# Nanobody substitutions against a Streptosporangium recombinase family protein

The target is a recombinase family protein from an unclassified Streptosporangium, possibly a single domain of it.

Target sequence: MRRTIAYARVSTRDQNPQLQLDALAEDGYDVLVQEKISSRLRGDRPEFAAALASLRPGDTLKFWKSDRWGRSAAHVLTVVTELRERGVKVVSLAENFDLDTKEGRFMFAVLAAAAEYELVAHGAARRAPG

Starting nanobody, numbered sequentially along the chain: DVQLVESGGGLVQPGGSLRLSCAYSGSISDIFLMDWYRQAPGKERELVAGILVRGSGYADSTNYADSVKGRFTISRDSAKNTVYLQMNSLKPEDTAVYYCNALVVRRGEGYDYWGQGTQVTVSS

Co-folded model of the target and the binder:
Amino acid sequence: MRRTIAYARVSTRDQNPQLQLDALAEDGYDVLVQEKISSRLRGDRPEFAAALASLRPGDTLKFWKSDRWGRSAAHVLTVVTELRERGVKVVSLAENFDLDTKEGRFMFAVLAAAAEYELVAHGAARRAPG
Amino acid sequence: DVQLVESGGGLVQPGGSLRLSCAYSGSISDIFLMDWYRQAPGKERELVAGILVRGSGYADSTNYADSVKGRFTISRDSAKNTVYLQMNSLKPEDTAVYYCNALVVRRGEGYDYWGQGTQVTVSS
């Protein structure tokens, strides 16, 4: 059983929110999961959490860009790594998460470096005179 | 937790139509997807059609196996807690036991619930 689940979240600040939805439809999917209007206003992602829970080995999670659901570089790295370990394909229309390509390996290196910077930035802030 | 009861199966000639029903009950508020599967004798169970139950702000999102596109239509009547599979232009290859499935999501985990199945036989 294999299914492509697309996830979408358009923000109130998007100048052309239909572009995300059109790009996903053109690329193709089986099921579209979109965040509720109330969830967008609160900033939580209950529909994303449900989509993650529904994915089975061999399924694909598709989205425009990881900033539609990712809260930090570390969060994105964690989710993508867990999905890959589960046998779920991860497809971003704007980013390459395919470790079998040079572009994908570079993307993961960038995410890892950004996640490390986030830890160092917290450490530097902690040592600042108070 | 979730109970599923299929009905509407039967014997039909090639080119004919059937409408399957799946009544769902119990702890139904967390149902995320409802699917129809089928299993022919000696074959693996295969996904036929699915419908997204949760995913607010949209009309029901549906998907179909390539072998049934254009002939089968999945739909839902939430007032009756029932999912339907309208099967048109039936072929002998559609002969199978058809199963309803509900995928429930609770606390970040998915759980499958299955009906007992309904037999569809397409024969000349």

All structures and binding effects described here are predicted by computation, and none has been measured experimentally.

## Trial 1: F32->L + G50->P

The variant with F32->L + G50->P is predicted to bind far more weakly than the starting design, and no reliable complex emerges. Before the change, the binder's F32, in CDR1, rests against target V33, A50, A51 and S54, while its G50, in CDR2, only grazes target R3. Leucine may cover this largely nonpolar patch less fully, and proline may distort the CDR2 backbone. Either could explain the loss, and the starting design is kept.

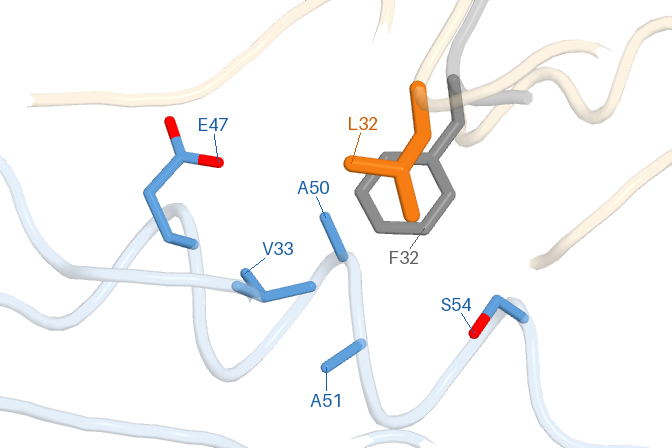
Binder F32->L near target V33, E47, A50, A51 and S54, with the old side chain gray, the new one orange and target residues blue. In every panel, a dashed line is a polar contact in that particular model; only those that persist from model to model count as bonds in the text.

## Trial 2: L33->D + D35->E

The CDR1 pair L33->D + D35->E comes out far behind in the prediction. In the starting design, binder L33 brushes target R3 and V31, and binder D35 forms a salt bridge with R3. The variant cannot be placed with confidence, so its contacts are unknown. Aspartate may be costly to bury beside a valine, and glutamate, though still negative, may be too long for the salt bridge.

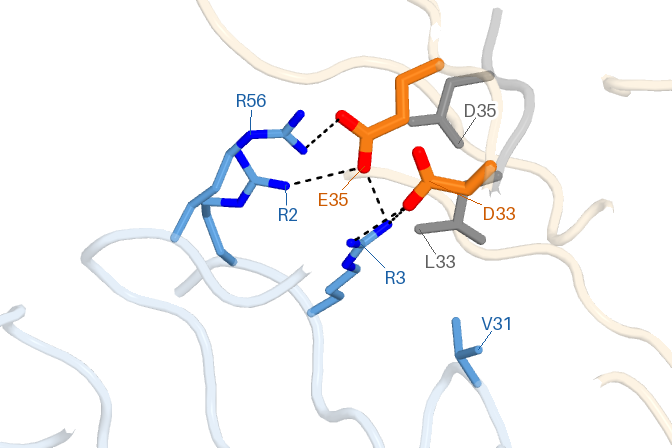
Binder L33->D + D35->E with target R2, R3, V31 and R56.

## Trial 3: S56->G + G110->R

With S56->G + G110->R, predicted binding is stronger. Binder G110, in CDR3, has only a marginal contact with target A53. The arginine replacing it hydrogen bonds to the backbone of target S54 and lies against target R56, despite their like charges.

In CDR2, binder S56 has no consistent partner, and the glycine only skims target L32. Its neighbor G55, however, gains a backbone-to-backbone hydrogen bond with Q34 on a target strand, perhaps because the loop is more flexible. Either region could supply the gain, and both substitutions are carried forward.

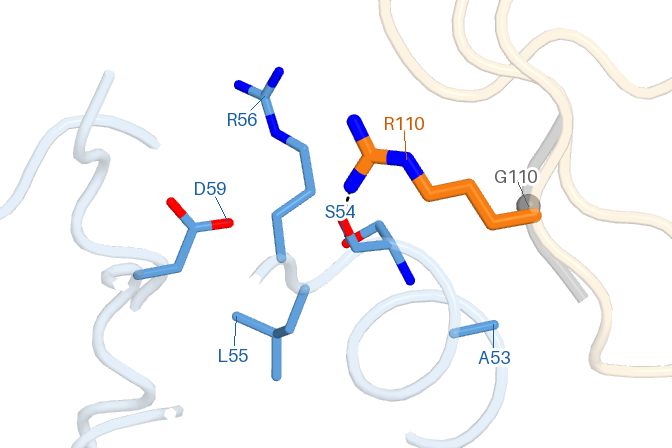
Binder G110->R with target A53, S54, L55, R56 and D59.

## Trial 4: L33->V + R54->I

L33->V + R54->I is computed to be strongly unfavorable and yields no dependable binding mode. In the best design so far, binder L33 sits against target V31, and binder R54, in CDR2, forms a salt bridge with target E47. Valine shortens the first side chain, and isoleucine removes the charge of the second. Both contacts may suffer, but their shares cannot be separated.

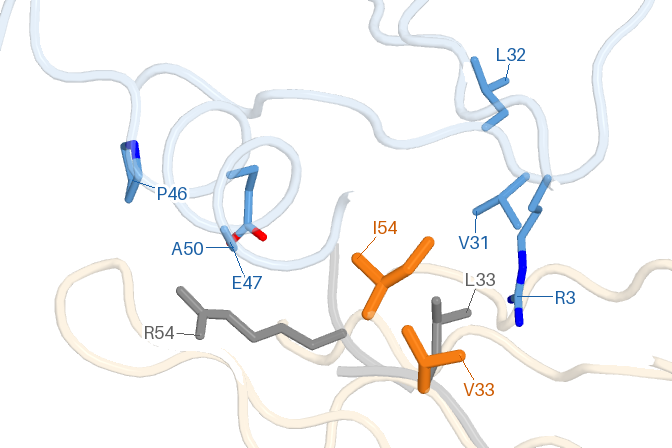
Binder L33->V + R54->I, laid onto the earlier design's pose, with target R3, V31, L32, P46, E47 and A50.

## Trial 5: L33->Q + L103->I

Predicted binding is much weaker with L33->Q + L103->I. Where binder L33 leans on target V31, glutamine makes only glancing contact with V31 and R3. In CDR3, binder L103 meets target S54, whereas isoleucine loses that contact and just reaches R3. Binder S61 also loses a hydrogen bond to the backbone of target L32. A polar amide at 33 and a side chain branched close to the backbone at 103 both appear to fit less snugly.

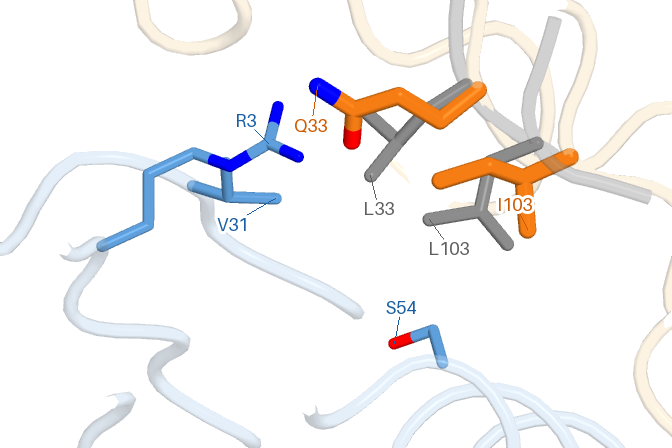
Binder L33->Q + L103->I with target R3, V31 and S54.

## Trial 6: D35->Y + R54->Y

The D35->Y + R54->Y variant falls far behind in the prediction, with no trustworthy placement on the target. The original residues form salt bridges, binder D35 with target R3 and binder R54 with target E47. Tyrosine is neutral and can reproduce neither. Lost charge pairing is a plausible cause, as is crowding by the rings.

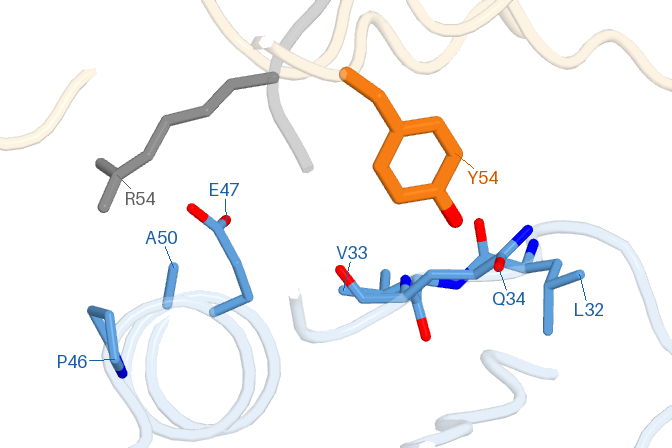
Binder R54->Y, laid onto the earlier design's pose, with target L32, V33, Q34, P46, E47 and A50.

## Trial 7: F32->L + R110->T

F32->L + R110->T is predicted to weaken binding sharply, and the complex is too uncertain to interpret. The binder gives up the ring that covers target V33, A50, A51 and S54, together with the arginine that reaches the S54 backbone and R56. Threonine is probably too short to do the same. Leucine at 32 has now appeared in two large losses, which casts suspicion on it, although it is accompanied by another substitution each time.

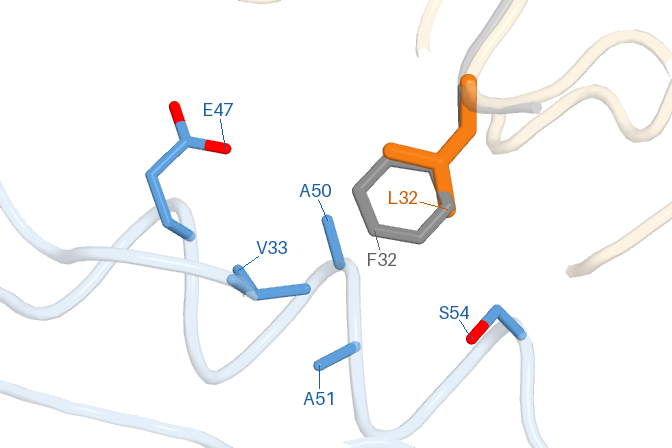
Binder F32->L, laid onto the earlier design's pose, with target V33, E47, A50, A51 and S54.

## Trial 8: F32->S + G57->L

For F32->S + G57->L, the computed effect is highly unfavorable, and no credible complex is found. Serine is small and polar, so it would leave much of the patch beneath binder F32 uncovered. Binder G57, in CDR2, lightly contacts target Q34, and leucine there could alter the loop's shape. As with leucine at 32, the result is consistent with a need for a broad hydrophobic side chain at that position.

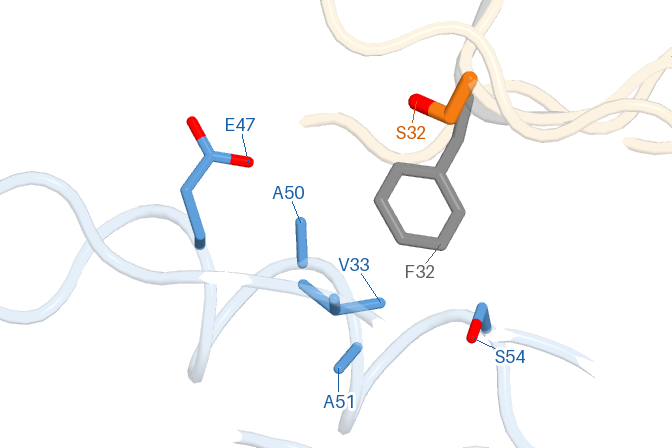
Binder F32->S, laid onto the earlier design's pose, with target V33, E47, A50, A51 and S54.

## Trial 9: L33->D + G55->T

The binder carrying L33->D + G55->T is predicted to bind much more weakly, and its position on the target is unresolved. Aspartate again puts a charge where binder L33 meets target V31. Binder G55 bonds to the backbone of target Q34, and a branched threonine might obstruct that close approach. Because L33->D also features in an earlier loss, the cost of threonine itself is uncertain.

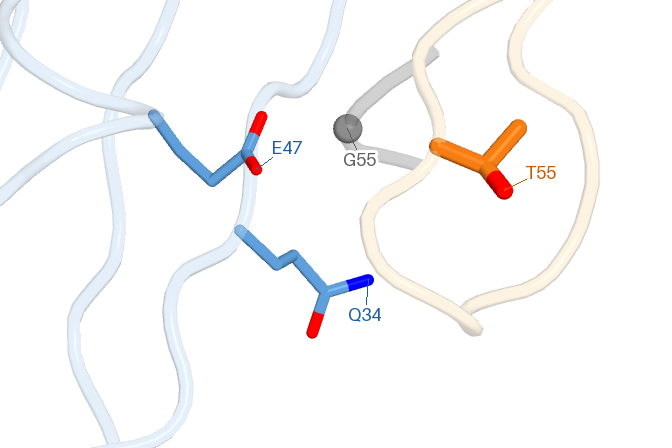
Binder G55->T with target Q34 and E47.

## Trial 10: D35->P + L103->I

D35->P + L103->I finishes far behind the best design so far in the prediction, without a convincing bound structure. Proline removes the charge with which binder D35 pairs with target R3, and it may disturb the nanobody's fold. Isoleucine at binder position 103 may again miss target S54. Glutamate, tyrosine and proline at 35 have all accompanied large losses, suggesting that both the charge and the length of aspartate matter.

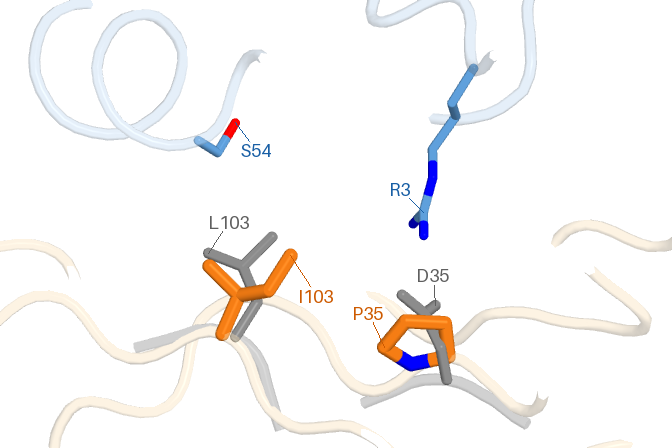
Binder D35->P + L103->I, laid onto the earlier design's pose, with target R3 and S54.

## Trial 11: L33->F + G57->N

The L33->F + G57->N variant is predicted to bind more tightly. Binder L33 contacts target V31, but phenylalanine spreads across R3, I5, V31 and S54, spanning the target's strands and the neighboring helix. This suggests room for a large nonpolar group, which would also fit the poor results with aspartate, valine and glutamine.

Binder N57 loses the glycine's slight contact with target Q34 and finds no lasting partner. Elsewhere, binder A65 gains contact with target M1, while binder S61 loses its bond to the target's L32 backbone. The ring is the more evident explanation, though it is not tested alone. Both substitutions are carried forward.

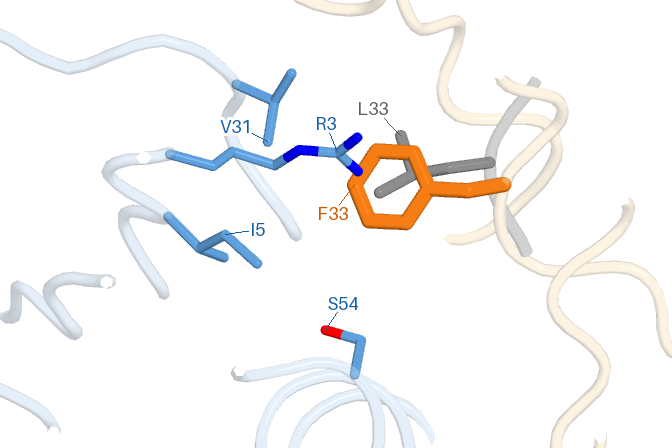
Binder L33->F with target R3, I5, V31 and S54.

## Trial 12: L103->Q + V105->I

With L103->Q + V105->I in CDR3, predicted binding is essentially unchanged. Binder Q103 retains the leucine's contact with target S54 and adds a hydrogen bond to its backbone. Binder I105 keeps the valine's contacts with target A50 and A53 and extends to S54.

Binder R110 also settles against target S54, but it comes near the like charge of target R86, and binder A65 parts from target M1. These gains and losses may cancel. Neither substitution is retained from this trial.

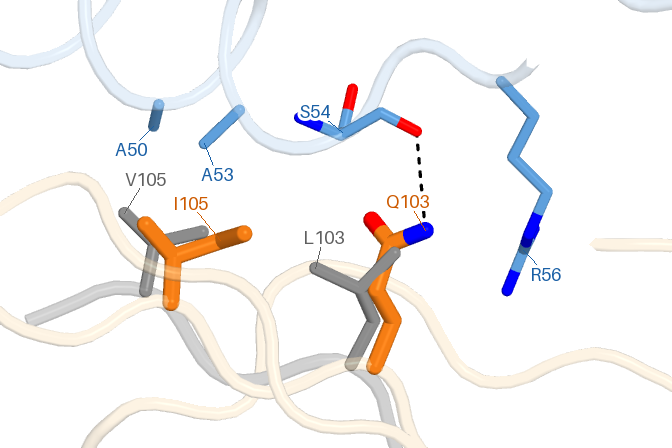
Binder L103->Q + V105->I with target A50, A53, S54 and R56.

## Trial 13: M34->I + V105->I

M34->I + V105->I makes predicted binding far weaker. Binder position 34, in CDR1, has no persistent target contact with either side chain. Binder I105 keeps target A53 but loses A50, while binder Y58 gains a hydrogen bond to the backbone of target Q34. These small shifts do not explain so large a loss. Since V105->I is tolerated in the previous pairing, M34->I may be disturbing the internal support of CDR1.

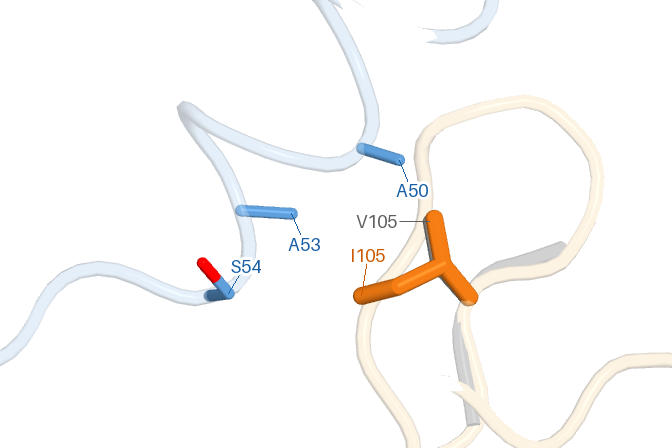
Binder V105->I with target A50, A53 and S54.

## Trial 14: L52->D + L103->F

The prediction puts L52->D + L103->F far behind and gives it no well-defined docking position. In the best design so far, binder L52, in CDR2, lies against target V33, and binder L103 against target S54. Aspartate would bring a charge onto a hydrophobic strand residue. Phenylalanine may be too bulky at 103, where leucine and the flexible glutamine both fit.

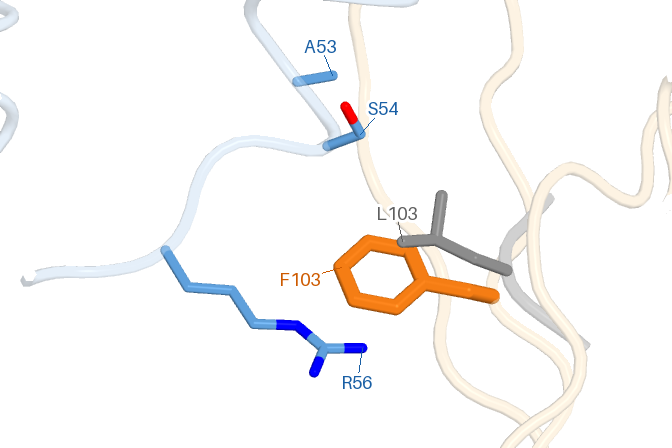
Binder L103->F with target A53, S54 and R56.

## Trial 15: Y58->D + L103->Q

Y58->D + L103->Q comes out ahead in the prediction. Binder Y58, in CDR2, has no stable contact in the best design so far, whereas aspartate forms a salt bridge with target K36. Binder Q103 preserves the contact with target S54. Binder N57 now hydrogen bonds to target Q34 and the L32 backbone, and binder L47 reaches target R3.

The salt bridge between binder R54 and target E47 disappears, so it seems dispensable in this setting. L103->Q brings no net gain in its earlier pairing, which points toward Y58->D and the new CDR2 contacts without isolating them. Both substitutions are kept.

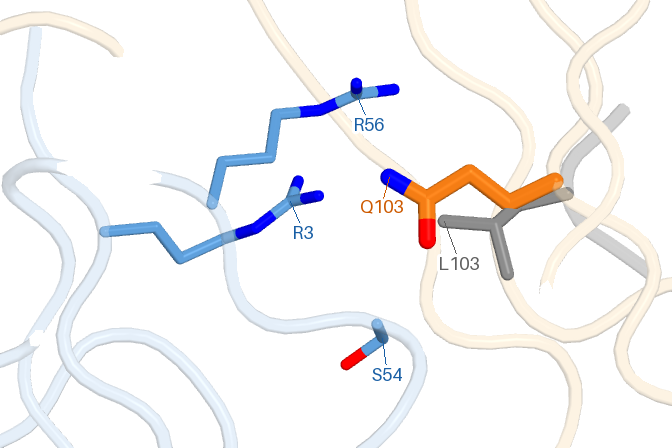
Binder L103->Q with target R3, S54 and R56.

## The final design and what the target favors

The best design overall comes from trial 15 and carries L33->F + S56->G + G57->N + Y58->D + L103->Q + G110->R. It is predicted to bind far more tightly than the starting nanobody, with a confidently modelled interface.

Final sequence: DVQLVESGGGLVQPGGSLRLSCAYSGSISDIFFMDWYRQAPGKERELVAGILVRGGNDADSTNYADSVKGRFTISRDSAKNTVYLQMNSLKPEDTAVYYCNAQVVRRGERYDYWGQGTQVTVSS

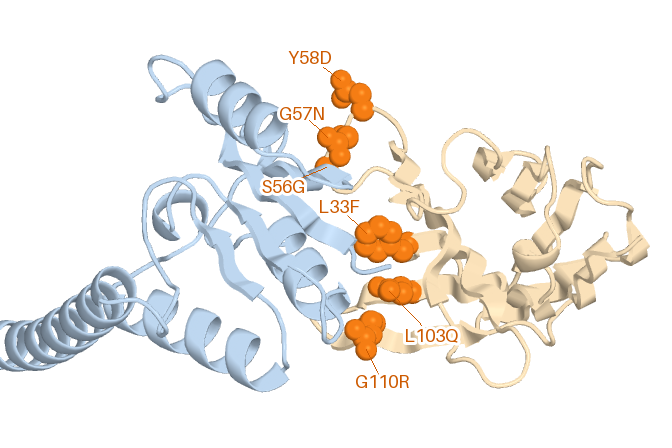
The whole final complex, with the target pale blue, the binder pale orange and side chains that differ from the start as orange spheres.

The predictions favor a hydrophobic center built on aromatic rings at binder positions 32 and 33. F32 covers target V33, A50, A51 and S54, and F33 covers target R3, I5, V31 and S54. Binder L52 adds nonpolar contact with target V31 and V33, as binder V105 does with target A50 and A53.

Around this center, the favored design sets acidic side chains against the target's basic ones: binder D35 with R3, D58 with K36 and D112 with R56. In CDR2, the binder's G55 and N57 hydrogen bond along the target strand bearing L32 and Q34. In CDR3, leucine or glutamine suits position 103, and the long R110 reaches the backbone of target A53, S54 and L55, despite nearby positive charges.

The predictions argue against smaller or polar residues at binder positions 32 and 33, replacement of D35, a charge at 52, and isoleucine or phenylalanine at 103. They also suggest leaving the binder's M34, G50 and G55 alone. Because every substitution is tested in a pair, each of these preferences remains an inference.